# Design review: a minibinder against VP0875

The target was the YcgL domain-containing protein VP0875 from Vibrio parahaemolyticus serotype O3:K6.

Target sequence: MLCSIYKSSKKEGTYLYIPKKDDFSQVPDTLMQMFGKPIPVMTIKLDGRKLAQVDIEKVKASLQNDGFFLQVPPPPENLLEKYKEQKAQQKNEQ

Starting binder: SKREMLKSVKIIFKQLSKFSGRFGRKLKILLREVEKALKKGFSSSVVYIFANQMVQDVIKRLMKNPDKDLEEILENLLELRKIAQEAQ

Predicted complex (target, then binder):
């Protein structure tokens, strides 16, 4: 099974896998808007291959069932932490 | 689970009814994408990316304008995102 891998231009650490090069027709339009311009990374053959950061069987299942696979990074929590700090400061001032 | 997440989506839609304008509309669009992804059975990473965007947008709004109702929405969104993240 072949797949083409693209990096998101808008969402750091986010990758999109599709079975046919340059064919994003199976990816929801709103998701493509958030993903931004796809940046080509590579085309690979999944059979008998191990990927360090992804479960290859989940990738295969998603390509078969959904027509794409979306790889997301762990959430950065810096914004939530900043909000909690701001909320704590406001409580102290009142 | 998908059933738990869909229940959360319904609750959040009701909570969002109080919010209008560009902010409220964007959140409702994103939540509809979460609902579609769950009903279609897309991978949890698709649910995660939309839920995470909602979390970020809500936090940014709260930092400018504290709002008790919006804090409740944030709590529900954080749980929804956590469930989606754990399912990956």
């Amino acid at each position: 099974m072949l797949c083409s891998i693209y990096k998101s231009s808008k969402k750091e650490g986010t990758y999109l896998y599709i079975p046919k090069k340059d064919d994003f027709s199976q990816v929801p339009d709103t998701l493509m808007q958030m993903f931004g311009k796809p940046i080509p990374v590579m085309t690979i053959k999944l059979d008998g291959r191990k990927l360090a950061q992804v479960d290859i069987e989940k990738v295969k299942a998603s390509l078969q069932n959904d027509g794409f696979f979306l790889q997301v990074p762990p959430p950065p929590e810096n914004l939530l932490e900043k909000y909690k700090e701001q909320k704590a400061q406001q409580k102290n001032e009142q | 689970s998908k059933r738990e997440m869909l229940k959360s989506v319904k609750i959040i839609f009701k909570q969002l009814s109080k919010f209008s304008g560009r902010f409220g509309r964007k959140l409702k669009i994103l939540l509809r994408e979460v609902e579609k992804a769950l009903k279609k059975g897309f991978s949890s990473s698709v649910v995660y990316i939309f839920a995470n965007q909602m979390v970020q947008d809500v936090i940014k709004r709260l930092m400018k304008n504290p709002d008790k109702d919006l804090e409740e929405i944030l709590e529900n969104l954080l749980e929804l995102r956590k469930i989606a993240q754990e399912a990956q």

All structures and binding outcomes described here were computed, not measured.

## Step 1: S45N and Q56K

With S45N and Q56K, the binder underperformed the starting design in silico, leaving that design as the incumbent. In binder helix 3, Asn45 kept serine's hydrogen bond to the backbone of target Leu70. Lys56 gave up glutamine's contact with target Leu79 and sat near target Lys11, so charge repulsion may have contributed.

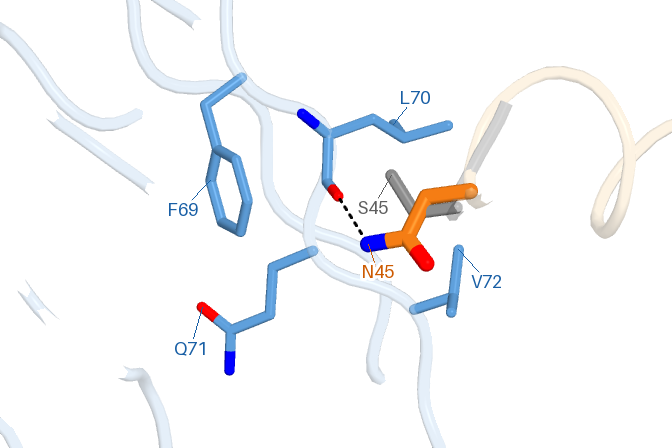
S45N beside target Phe69, Leu70, Gln71 and Val72, with the old side chain gray, the new one orange and target residues blue. These views use one predicted model apiece and draw its polar contacts as dashes; the text goes by what most predictions agree on, which may be fewer bonds.

## Step 2: I49E and L78Y

I49E and L78Y underperformed the incumbent by a wide margin in silico and were dropped. Binder Ile49, in helix 3, had rested against target Leu31 and Leu70. Glutamate formed a salt bridge with target Lys11 but lay among Met34, Leu70 and Val72, probably a costly setting for a charge. In helix 4, binder Tyr78 touched target Leu80 as leucine had.

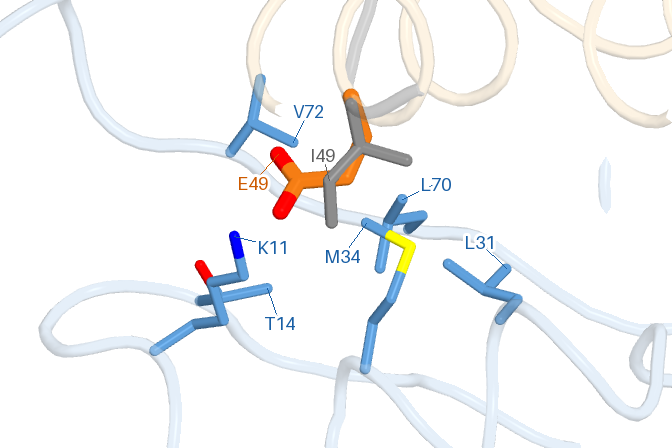
I49E among target Lys11, Leu31, Met34, Leu70 and Val72.

## Step 3: S45N, I59V and M63K

The substitutions S45N, I59V and M63K roughly matched the incumbent in silico and were not retained. Binder Asn45 again preserved the bond to the target backbone. Farther along helix 3, Val59 lost most of isoleucine's packing against target Leu79, Leu80 and Tyr83, while Lys63 kept only Tyr83 among methionine's partners. New contacts from binder Ile49 and Leu74 may have compensated.

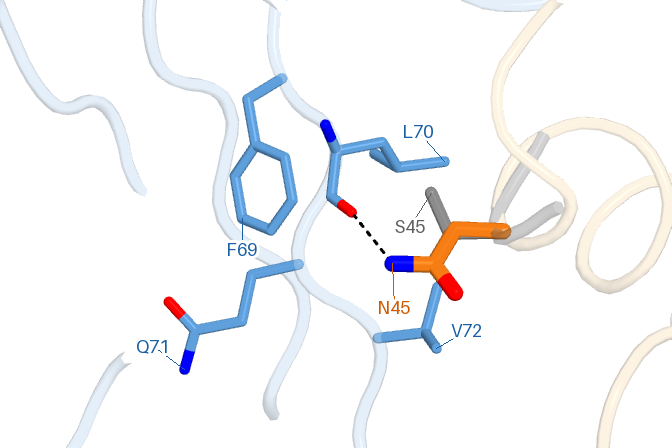
S45N next to target Leu70 and Val72.

## Step 4: F42V, E71H and Q88V

Combining F42V, E71H and Q88V gave a variant that underperformed in silico, and the incumbent stayed. Binder loop residue Phe42 had covered target Pro28, Asp66 and Phe68, whereas valine reached only Asp66. In helix 4, His71 replaced a salt bridge to target Lys87 with a hydrogen bond, and terminal Val88 lost a backbone hydrogen bond to target Lys58. Any of these could have mattered.

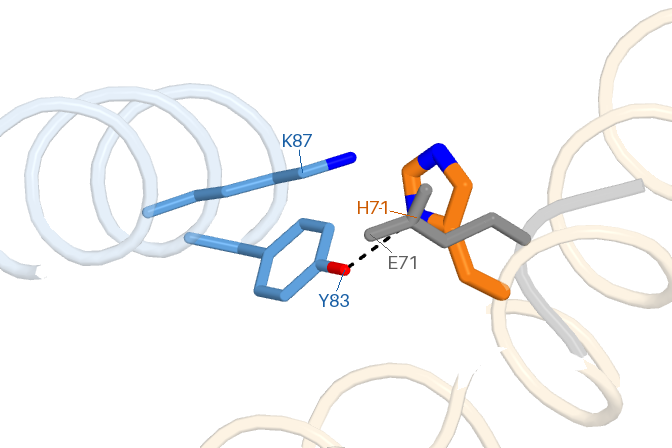
E71H with target Tyr83 and Lys87.

## Step 5: I29K, M63F and E71D

I29K, M63F and E71D slightly underperformed in silico and were set aside. Lys29, in binder helix 2, only grazed target Thr30 and Gln33. Binder Phe63 added packing against target Leu79 but lost the backbone hydrogen bond to Gln86, while binder Asp71 held target Tyr83 without the Lys87 salt bridge. The small setback could not be assigned to one substitution.

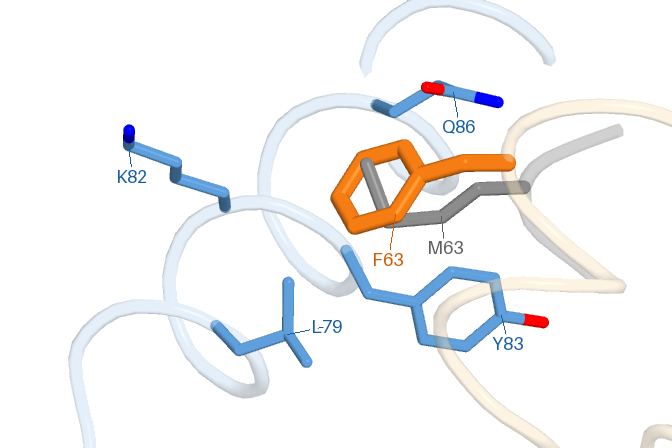
M63F against target Leu79, Lys82, Tyr83 and Gln86.

## Step 6: I59W, M63S and Q88W

A variant carrying I59W, M63S and Q88W underperformed in silico and was discarded. Binder Trp59 touched target Leu79 and Lys82 but left Leu80 and Tyr83, and the short Ser63 surrendered methionine's packing. Binder Trp88 exchanged the bond to target Lys58 for contact with Val72. Poorer coverage of the target helix around Tyr83 was a plausible cause.

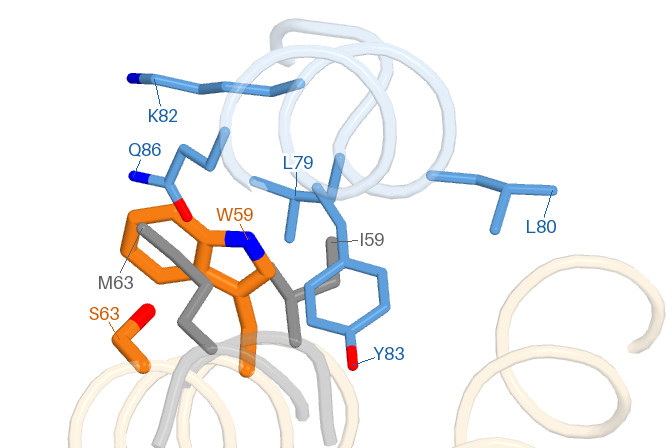
I59W and M63S facing target Leu79, Leu80, Lys82, Tyr83 and Gln86.

## Step 7: F50Y and N52Q

Together, F50Y and N52Q outperformed the incumbent in silico, and both helix 3 substitutions were carried forward. Binder Tyr50 preserved the ring's packing against target Thr30, Leu31 and Met34 while adding hydrogen bonds to Thr30 and the Leu31 backbone. Binder Gln52 brushed target Pro75 and Pro76, where asparagine had made no lasting contact. The added bonds offered a likely explanation, although neither substitution was tested alone.

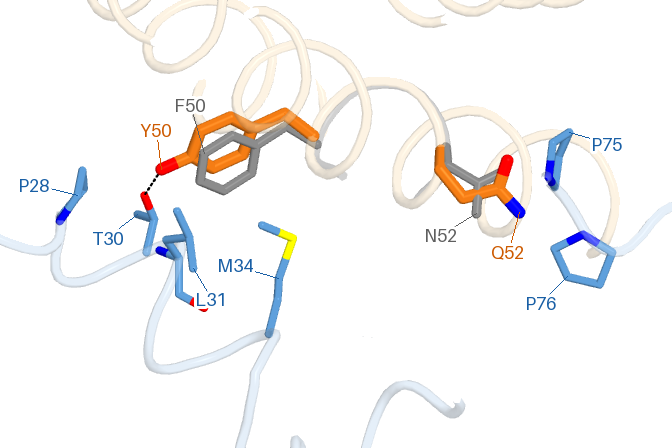
F50Y and N52Q with target Thr30, Leu31, Met34, Pro75 and Pro76.

## Step 8: F19Q, I49F and E71D

Adding F19Q, I49F and E71D produced a design that outperformed the incumbent in silico and replaced it. Binder Phe49 kept isoleucine's contacts with target Lys11, Met34 and Leu70 and also reached Thr14, Leu31 and Val72. The ring seemed to fill this largely nonpolar pocket better, even though binder Tyr50 lost hold of target Thr30. Binder loop residue Gln19 made no stable target contact, and this time Asp71 kept glutamate's bonds to target Tyr83 and Lys87.

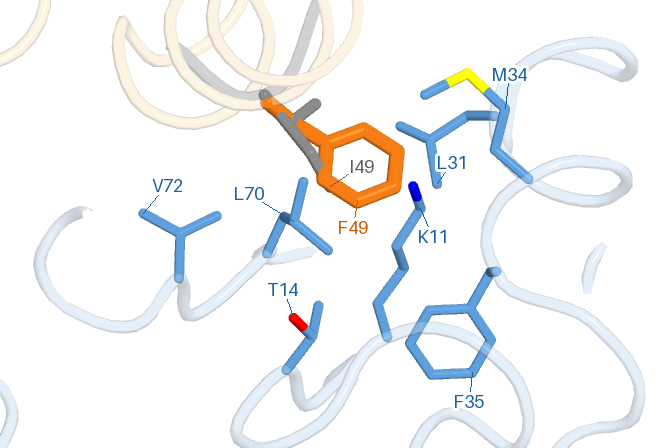
I49F among target Lys11, Thr14, Leu31, Met34, Leu70 and Val72.

## Step 9: K7E, L31I and V58A

K7E, L31I and V58A made little difference in silico, so the incumbent stood. These positions, in binder helices 1, 2 and 3 respectively, had no persistent contact with the target before or after, consistent with the neutral result.

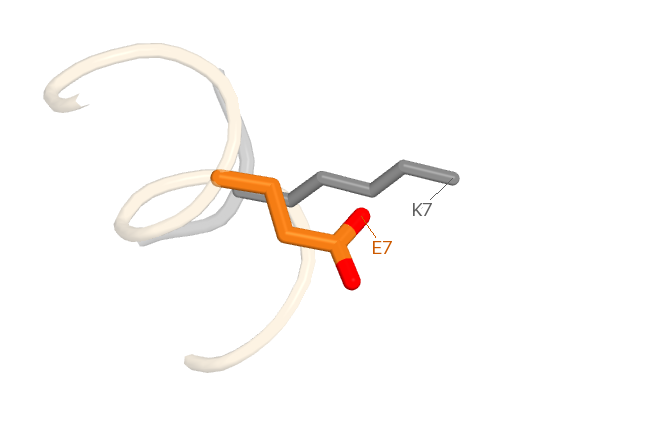
K7E, with no target residue near enough to draw.

## Step 10: Q53E, I59F and Q85M

The Q53E, I59F and Q85M variant was about level with the incumbent in silico and was not adopted. In binder helix 3, Glu53 turned a hydrogen bond with target Lys11 into a salt bridge, and in helix 4, Met85 settled against target Pro75. Binder Phe59 kept target Leu80 but lost Leu79 and Tyr83, so gains and losses may have cancelled.

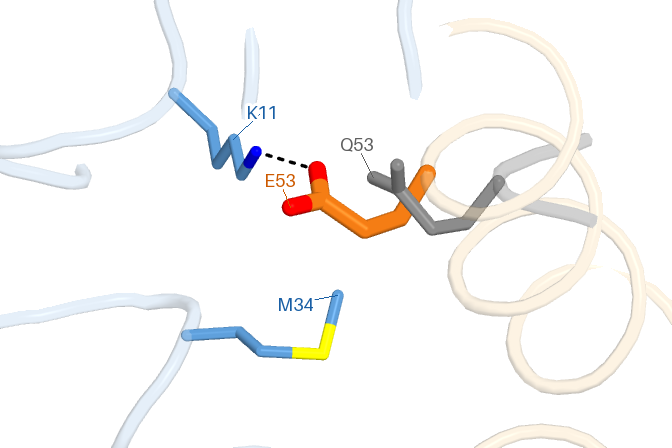
Q53E beside target Lys11 and Met34.

## Step 11: S45V, F49E and Q88W

In silico, S45V, F49E and Q88W underperformed heavily, and none was kept. Binder Glu49 paired with target Lys11 but lost the ring's contacts with Thr14 and Val72. As in step 2, the salt bridge apparently could not repay placing a charge in this pocket. Binder Val45 and Trp88 also forfeited hydrogen bonds to target Leu70 and Lys58 respectively, so the cost may have been shared.

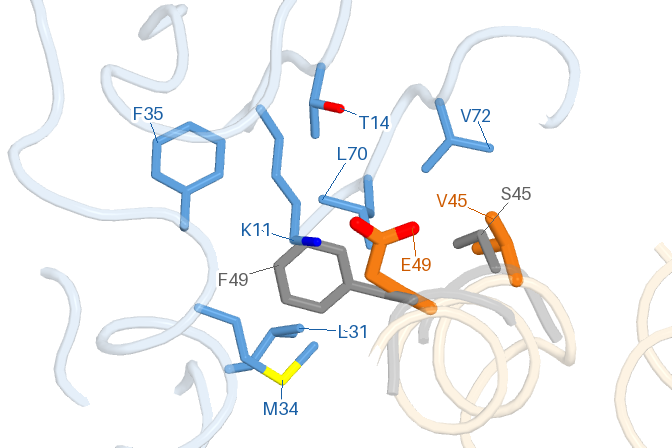
F49E and S45V with target Lys11, Thr14, Leu31, Met34, Leu70 and Val72.

## Step 12: E33L, Q53T and M63L

With E33L, Q53T and M63L, the binder greatly underperformed in silico, leaving the incumbent unchanged. Leu33, in binder helix 2, still touched target Thr30. Binder Thr53 lost glutamine's hydrogen bond to target Lys11, Leu63 lost its hold on target Gln86, and Phe49 slipped off target Leu31. Shorter reach at binder positions 53 and 63 may have contributed.

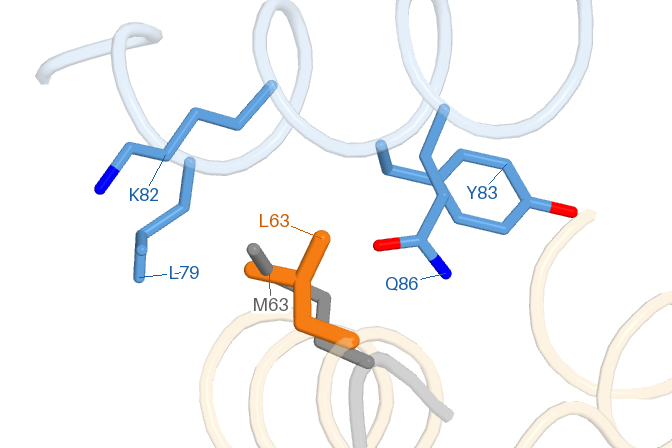
M63L near target Leu79, Lys82, Tyr83 and Gln86.

## Step 13: Y48F, D71W and R81W

Y48F, D71W and R81W underperformed the incumbent in silico and went no further. In binder helix 4, Trp71 spread over target Tyr83, Gln86, Lys87 and Gln90, and Trp81 extended from target Pro75 to Leu79 and Leu80. Phe48, in binder helix 3, kept target Val72 but left Pro75. The extra packing and a hydrogen bond to target Gln90 perhaps failed to replace aspartate's bonds to Tyr83 and Lys87.

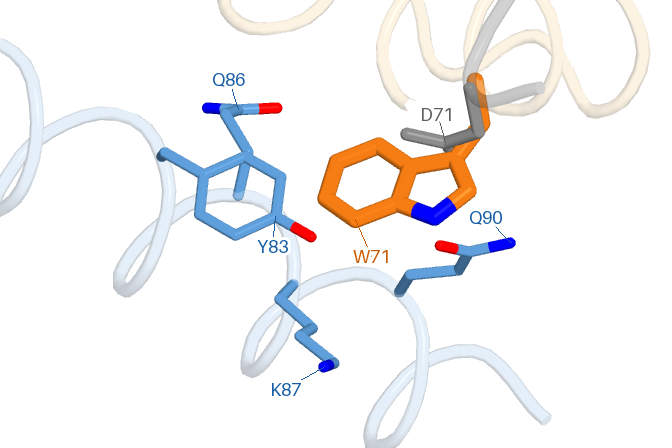
D71W against target Tyr83, Gln86, Lys87 and Gln90.

## Step 14: K39E, Y48L and R61Y

The design bearing K39E, Y48L and R61Y outperformed in silico and became the incumbent. Binder Leu48 retained target Val72 and released Pro75, while binder Gln52 now lay against that proline and hydrogen-bonded to the backbone of target Pro73. The smaller leucine may have made room for this arrangement. Binder positions 39 and 61, in helices 2 and 3, had no sustained target contact before or after, but indirect effects remained possible.

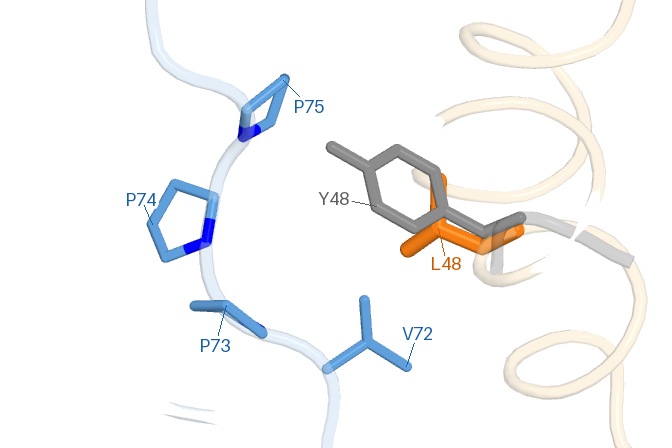
Y48L alongside target Val72, Pro73, Pro74 and Pro75.

## Step 15: G41Y and Y50R

G41Y with Y50R underperformed severely in silico, and both were rejected. Binder Tyr41 took over target Pro28, Asp66 and Phe68, while its loop neighbour Phe42 moved to target Ala61 and Asn65. Binder Arg50 bonded to target Thr30 but lost tyrosine's bond to the Leu31 backbone. The rearranged loop, a charge beside nonpolar residues, or both could have been responsible.

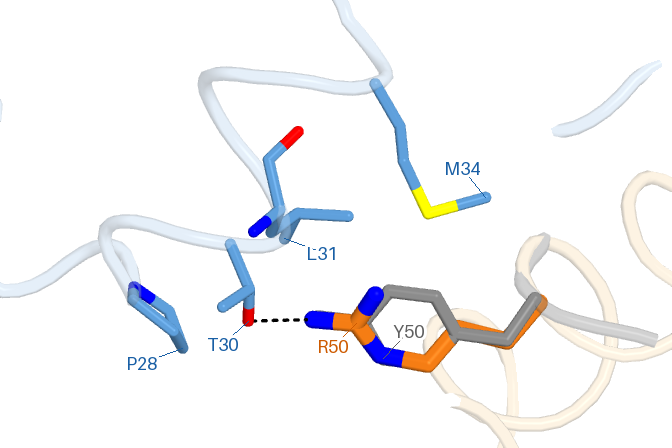
Y50R with target Pro28, Thr30, Leu31 and Met34.

## Step 16: S43T, L48A and M63Q

S43T, L48A and M63Q performed on a par with the incumbent in silico and did not displace it. Binder loop residue Thr43 lost the backbone hydrogen bond to target Asp66, Ala48 only skimmed target Val72, and Gln63 sat loosely by target Lys82 and Tyr83. The bonds from binder Tyr50 and Gln52 to the target backbone also disappeared. Despite some new packing elsewhere, the contacts did not readily explain this tolerance.

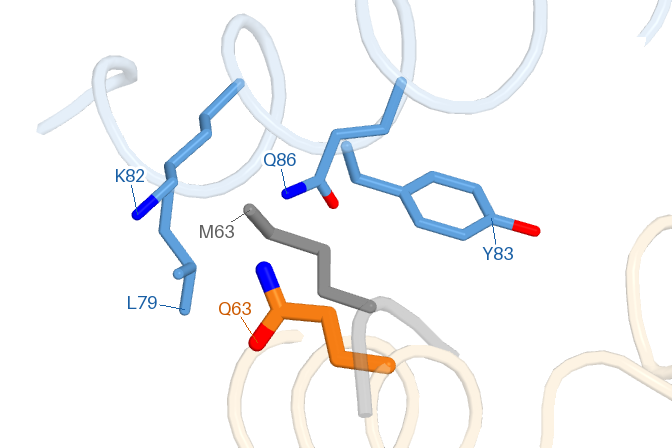
M63Q beside target Leu79, Lys82, Tyr83 and Gln86.

## The resulting design and the target's preferences

The step 14 design was the best overall and far outperformed the start in silico. It carried F19Q, K39E, Y48L, I49F, F50Y, N52Q, R61Y and E71D.

Final binder: SKREMLKSVKIIFKQLSKQSGRFGRKLKILLREVEKALEKGFSSSVVLFYAQQMVQDVIKYLMKNPDKDLDEILENLLELRKIAQEAQ

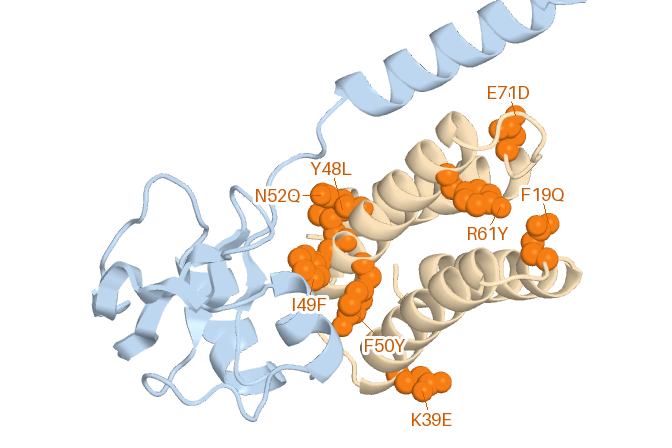
The final complex, with the target pale blue, the binder pale orange and side chains that differ from the start as orange spheres.

The predictions favored an interface centred on binder helix 3, with Phe49 filling the pocket lined by target Leu31, Met34, Leu70 and Val72, and Tyr50 combining aromatic packing with a hydrogen bond. Around them, the polar binder residues Ser45, Gln52 and Gln53 bonded to the target's Leu70 backbone, Pro73 backbone and Lys11 respectively, and a modest nonpolar side chain suited position 48.

On the flanks, the favored design kept the ring of binder Phe42 against target Pro28 and Phe68, nonpolar Ile59 and Met63 along the target helix bearing Tyr83, and an acidic residue at binder position 71 facing target Lys87. Binder positions 48, 59 and 63 tolerated some variation.

The predictions argued most strongly against glutamate at binder position 49, G41Y with Y50R, and the combination of E33L, Q53T and M63L. Variants with lysine at 56 or tryptophan at 59, 71, 81 or 88 also fell behind. Because substitutions always came in groups, each positional preference remained an inference about predicted binding.